An arginine projected from a helix in the middle of the binding site, offering both a positive charge and a long side chain to lie against. It belonged to the target, a DUF695 domain-containing protein from a Hyphomicrobiaceae bacterium, and the binder was a nanobody, numbered here sequentially along its chain. All structures and outcomes were computed rather than measured, so experiments might show otherwise.

Target sequence: MSTDWTHQLVIQFDDESGTALDDVIEFEDELMELLDGVAEVEGHDTGTGTASIIILTDRPKKLWERLEPIVEEADSKGLQPVAAAFCEIEDDEYEVLWPSDFEGEFSMM

Starting nanobody: QVQLAESGGGLVQAGGSLRLSCAASGRTYLLFSMGWFRQAPGKERDFVAGIDLYDEILYYADSVKGRFTITRDNYKNTLYLQMDSLKPEDTAVYYCKGSQSPDPYSSRGEVWGQGTLVTVSS

Folding the sequences together gives this model.
């Protein structure tokens, strides 16, 4: 448990086919290397038709700005990112950062 | 696997200007804080200027403050050092550095360029 982090940033991917999780985990491992010293990759969650990567950070909006190009590159390789959202670690209400036209309720279930 | 390459060094008369560039390769550049260091002959490598990971805090050594400007173009993956009002004591090999840390002073995950020579004649 990190006592230094204040927020979580969640990057969510489509997995309605049920075949994306291995690719999401591979991307998660890549993020662990890229973010060493900058943020902490906590792990991933699977929901109904989704897989999400959870990153602990003090600066979720700024971190997303840095990660968005990297996530877009993953999209071009077949991962299907669908949202990025954040909340304070002790809060349960997410604010969606991406896409700007996100509709509906963000959920990791 | 970030690689850094400096350019823009050369010979300039005192009072002149140069702009150094540091081109970064590798997809992780966006997750580095960046800095410039210099090493004069026979001296230790000294900090010159830095920019934090999120481009919010700029750092300058007292000896260059007001004369040098650090900027970063994240679209081009390039760090710059604009050097104005150059003095002979600015003569050194200038190095670009990246750190996997919010803080450009950190040695964590540090990567360095090969250096570019700046010579300021009196």

That arginine, R66, shared its helix with K62, L63, L67 and I70. The site also included the target's helical L34 and L35 and loop residues W5, D36, G37, V38 and R59. The nanobody met it with all three binding loops, CDR1, CDR2 and CDR3. Every mutation was made in the nanobody, on the best design so far, and judged against that design.

The first variant, D55V, replaced a CDR2 aspartate that formed a salt bridge with target R66. With this mutation, the modelled complex seemed more loosely bound. The valine lay against target R59, the nanobody shifted, and its L30 lost a backbone hydrogen bond to R66. The missing charge pair had probably helped hold the pose. The starting design was kept.

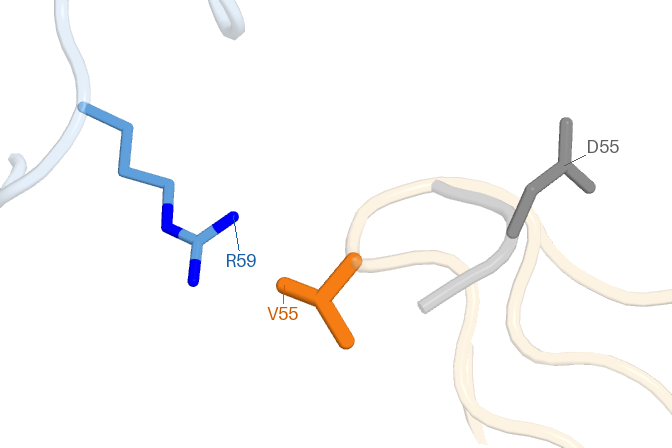
D55V near target R59, with the old binder laid onto the new pose, the old side chain gray, the new one orange and target residues blue. Here and below, any dashes link polar atoms that lie close in one sampled model; some don't hold up in repeat predictions, and the text doesn't count them.

L58I/Q100R/E110D changed two residues without steady target contacts, along with Q100 in CDR3, which hydrogen-bonded to the backbone of target E33 and L34. When these mutations were introduced, the predicted complex was weaker. R100 kept only the bond to E33, and the other two still made no lasting contact. The lost bond may have mattered, but no single mutation could be blamed.

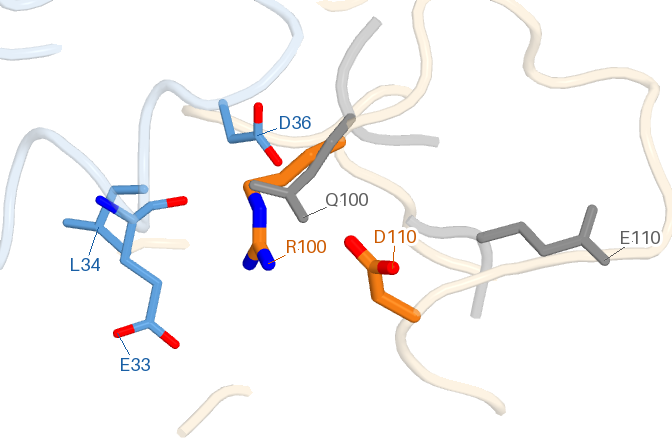
Q100R and E110D with target E33, L34 and D36.

In L53V/P102T/Y105F, the original CDR2 leucine rested on target V38 and bonded to R66 through its backbone. In CDR3, the proline grazed target G37 and the tyrosine had no steady partner. The combination was expected to improve binding. V53 kept the backbone bond, T102 took over the contact with V38, and F105 stayed free. A closer CDR3 fit was a plausible reason, although none of the mutations was isolated. All three were carried forward.

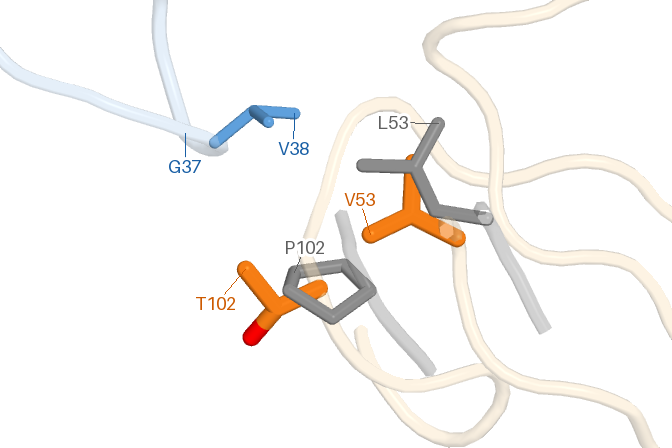
L53V and P102T with target G37 and V38.

L31P replaced a CDR1 leucine nestled against target L34, L35 and R66. For this variant, predicted binding was lower. The proline made a backbone hydrogen bond to R66 but gave up the nonpolar contacts, and the nanobody's T28 also left L34. The hydrophobic patch seemed to need a side chain with more reach.

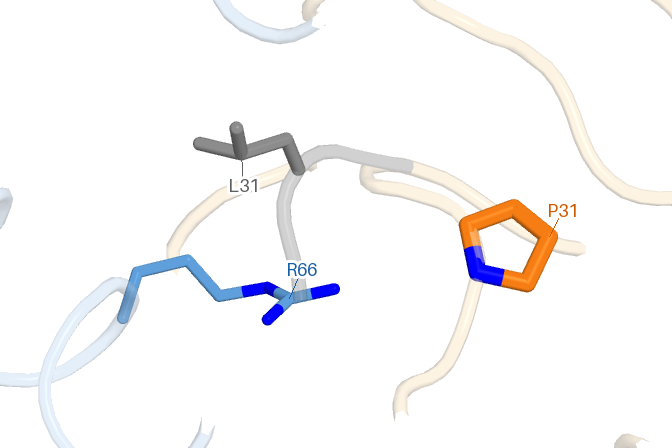
L31P near target R66, with the old binder laid onto the new pose.

L30P/D55N/S101G altered the CDR1 leucine that leaned on target R66 and bonded to it through its backbone, the aspartate paired with R66, and a CDR3 serine brushing target G37 and V38. With these mutations, the computed complex seemed less tightly held. P30 only skimmed L34, N55 found no steady partner, and G101 sat much as the serine had. Releasing R66 from two positions was the likely cost.

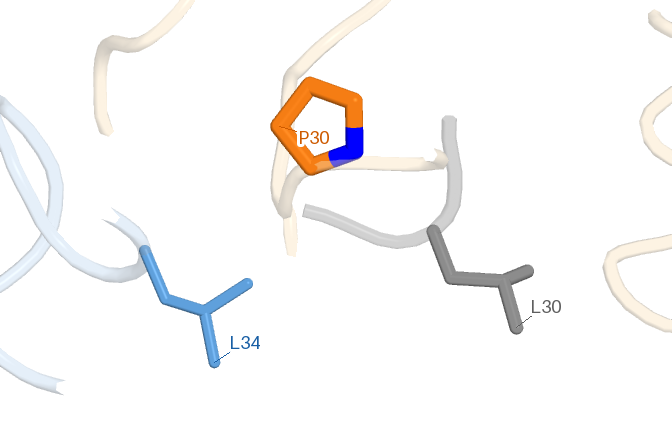
L30P near target L34, with the old binder laid onto the new pose.

S101A changed that lightly touching serine alone. When it was introduced, the predicted strength of the complex was essentially no different. Alanine brushed the same target residues, suggesting that the hydroxyl contributed little. The serine was retained.

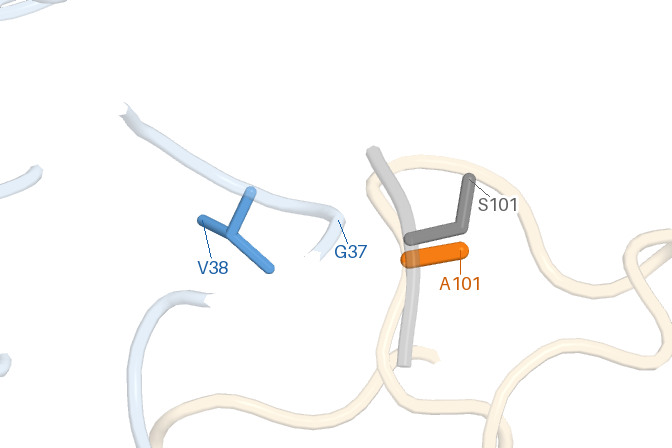
S101A with target G37 and V38.

L30F/E56G/T102L replaced the leucine on target R66, a CDR2 glutamate that paired with R59 and lay against K62, and the threonine on V38. The set was expected to weaken binding greatly. L102 still reached V38, but G56 lost contact and F30 moved to target L34 and I70. The pose shifted, and the nanobody's L31 left L34. Crowding in CDR1 and the lost salt bridge may both have contributed.

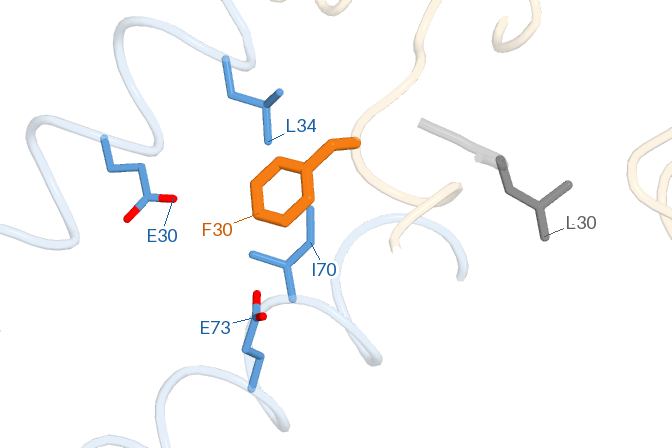
L30F with target E30, L34, I70 and E73, the old binder laid onto the new pose.

Y54M exchanged a CDR2 tyrosine lying across target R59, K62 and R66. For this mutation, modelled binding was lower. Methionine touched R59, K62 and L63 and made a backbone hydrogen bond to R66, while the nanobody's D52 gained a salt bridge with R59. It no longer lay against R66, however, and a flexible chain may have suited these long basic side chains less well than tyrosine did.

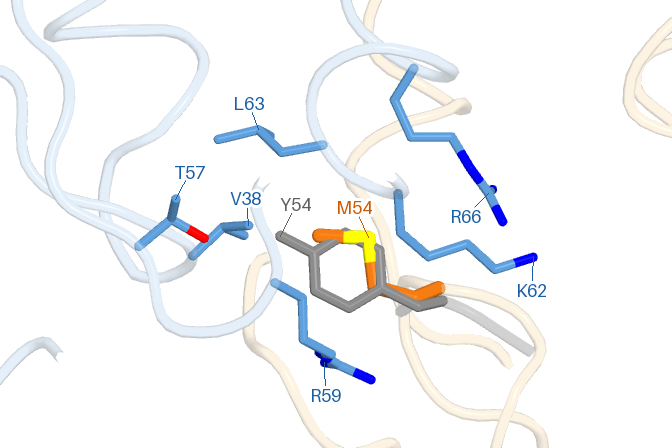
Y54M with target R59, K62, L63 and R66.

S101D put a negative charge in place of the serine at the edge of target G37 and V38. With it, the predicted complex seemed about as tightly bound. Aspartate made the same glancing contacts, as might be expected at a peripheral position, and was not adopted.

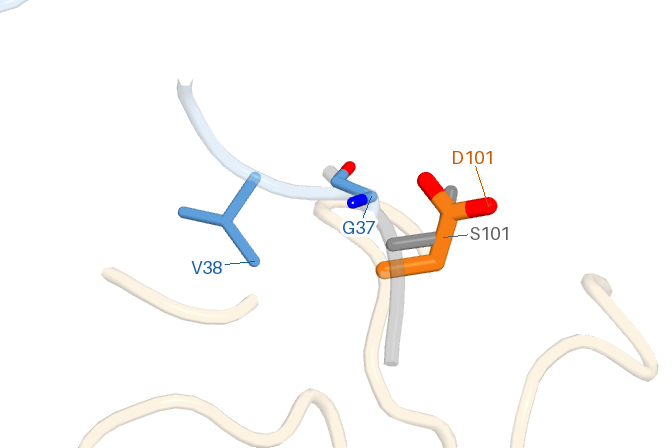
S101D with target G37 and V38.

E56P replaced the glutamate that engaged target R59 and K62. When it was introduced, the computed complex was much weaker. Proline made no steady target contact. Losing an acid beside this basic patch probably hurt, and proline may also have strained CDR2.

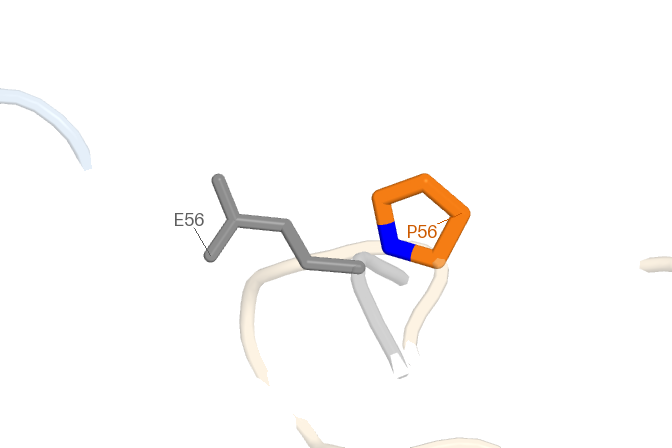
E56P, with the old binder laid onto the new pose and no target residue close enough to be drawn.

R27P/L31V/Y54T changed a CDR1 arginine paired with target E30 and E73, the leucine on L34, L35 and R66, and the tyrosine across the basic patch. Together they were expected to weaken binding severely. The nanobody could not be placed reliably, so no new contacts could be read. Shortening several interface side chains at once may have left too little to anchor it.

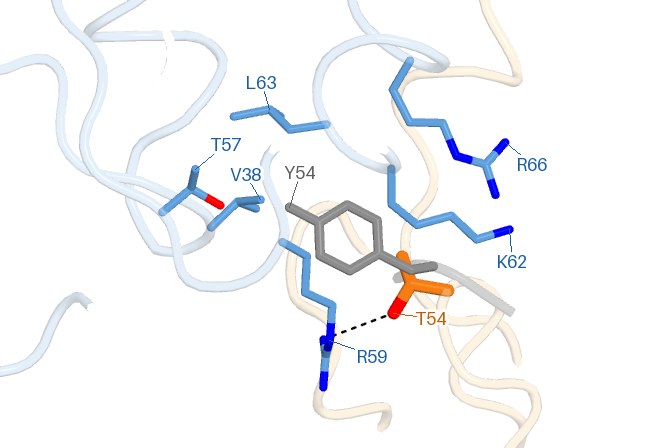
Y54T with target R59, K62, L63 and R66.

L31Y put an aromatic ring in place of the leucine on target L34, L35 and R66. For this variant, predicted binding was higher. Tyrosine kept those contacts, extended to L67 and I70, and hydrogen-bonded to the backbone of R66. It apparently filled the hydrophobic patch better while satisfying its hydroxyl. Elsewhere, the nanobody's D52 paired with R59 and its T102 reached W5, though its R27 lost the salt bridges to E30 and E73. This became the best design so far.

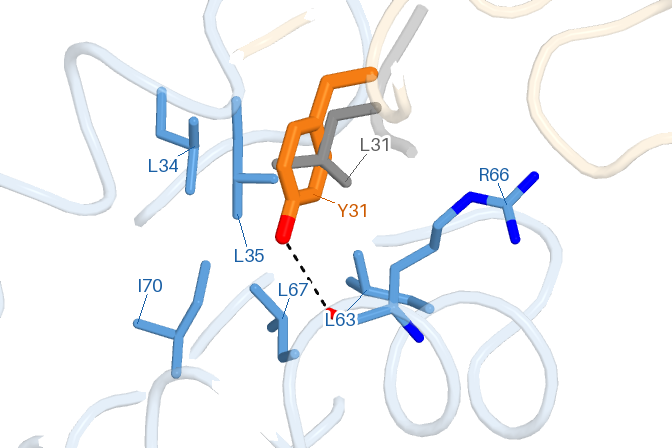
L31Y with target L34, L35, R66, L67 and I70.

L30I/Y31R/I57F altered the leucine on target R66, the new tyrosine, and a CDR2 isoleucine just touching R59. With these mutations, the modelled complex seemed looser. F57 settled against R59, and I30 moved from R66 to L34 and I70. R31 touched L34 and bonded to the backbone of E33 but abandoned the rest of the hydrophobic patch, which probably suited a charged group poorly.

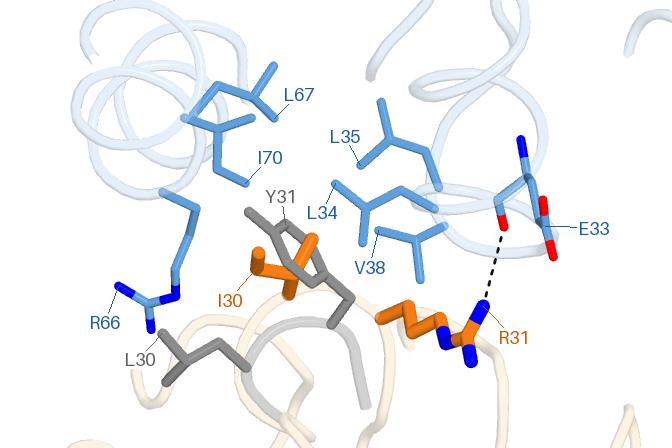
Y31R and L30I with target E33, L34, R66 and I70.

T28S/L30Y/D55I changed a CDR1 threonine resting on target L34, plus the leucine and aspartate holding R66. When they were introduced, the predicted complex was far weaker. S28 lost contact, Y30 turned to target E30, I70 and E73, and I55 lay on R59. The pose shifted, pulling the nanobody's Y31 off L34 and L35. The new contacts apparently could not replace the original grip around R66.

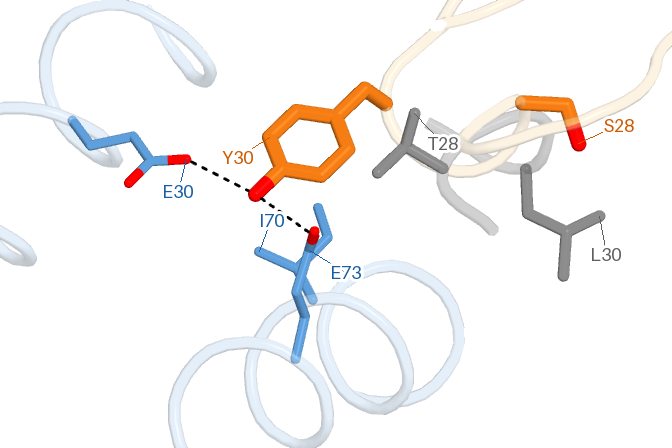
L30Y and T28S with target E30, I70 and E73, the old binder laid onto the new pose.

Y31L/Y54F/Q100R replaced the tyrosine in the hydrophobic patch, the tyrosine now spanning target R59, K62, L63 and R66, and a glutamine that by then only skirted the target. The set was expected to weaken binding sharply. L31 gave up L67, I70 and the hydrogen bond to R66, while F54 kept the tyrosine's contacts and R100 bonded to the backbone of E33 and L34. Undoing L31Y probably explained part of the drop.

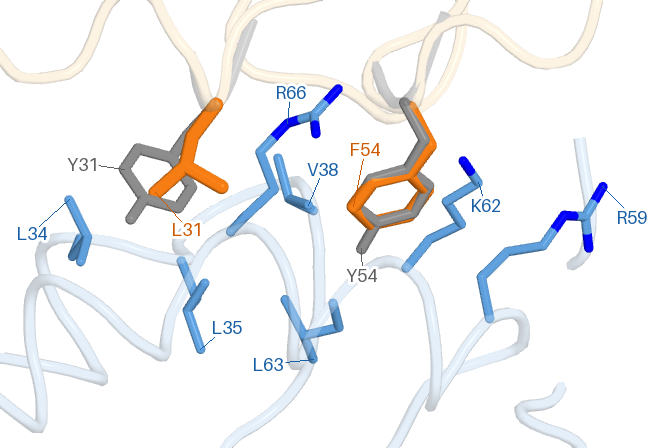
Y54F and Y31L with target L34, L35, R59, K62, L63 and R66.

Y54F/T102P/R108K changed the same CDR2 tyrosine, the threonine on target W5 and V38, and a CDR3 arginine that paired with D36 and lay on G37. For this variant, computed binding was much lower. P102 lost W5, but F54 and K108 preserved their predecessors' contacts, so the contacts did not explain so large a fall. The hydroxyl of Y54 may have mattered, though it was never removed alone.

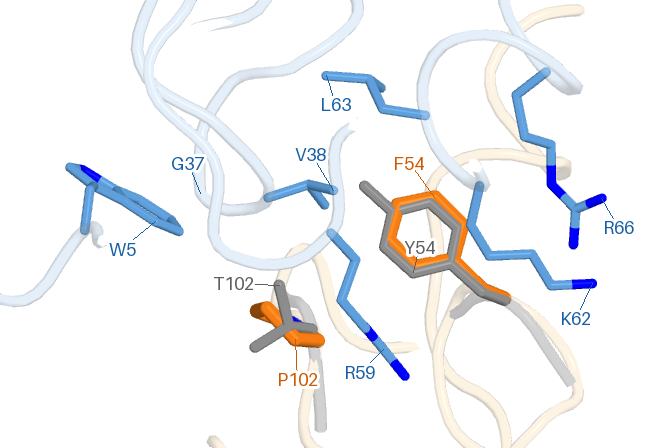
Y54F and T102P with target W5, V38, R59, K62 and R66.

The best design overall carried L31Y/L53V/P102T/Y105F. It was predicted to bind far better than the starting nanobody, with a confidently modelled interface.

Final nanobody: QVQLAESGGGLVQAGGSLRLSCAASGRTYLYFSMGWFRQAPGKERDFVAGIDVYDEILYYADSVKGRFTITRDNYKNTLYLQMDSLKPEDTAVYYCKGSQSTDPFSSRGEVWGQGTLVTVSS

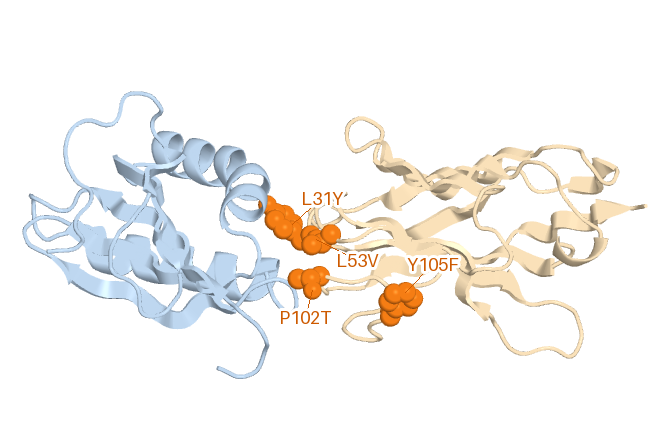
The final complex, with the target pale blue, the binder pale orange and side chains that differ from the start as orange spheres.

The predictions favored a binder that surrounded target R66 and filled the hydrophobic patch beside it. That meant tyrosine at nanobody position 31, reaching target L34, L35, L67 and I70, and tyrosine at 54, lying across the basic patch. It also meant acids at 55 and 56 to pair with target R66 and R59. With less direct evidence, they favored keeping the nanobody's L30 against R66, T28 on L34, T102 on W5 and V38, and R108 beside D36. Position 101 tolerated alanine or aspartate without predicted gain. The changes to avoid were proline in the contacting parts of CDR1 and CDR2, loss of either acid, and probably aromatic rings at position 30, which appeared only in combinations that shifted the pose.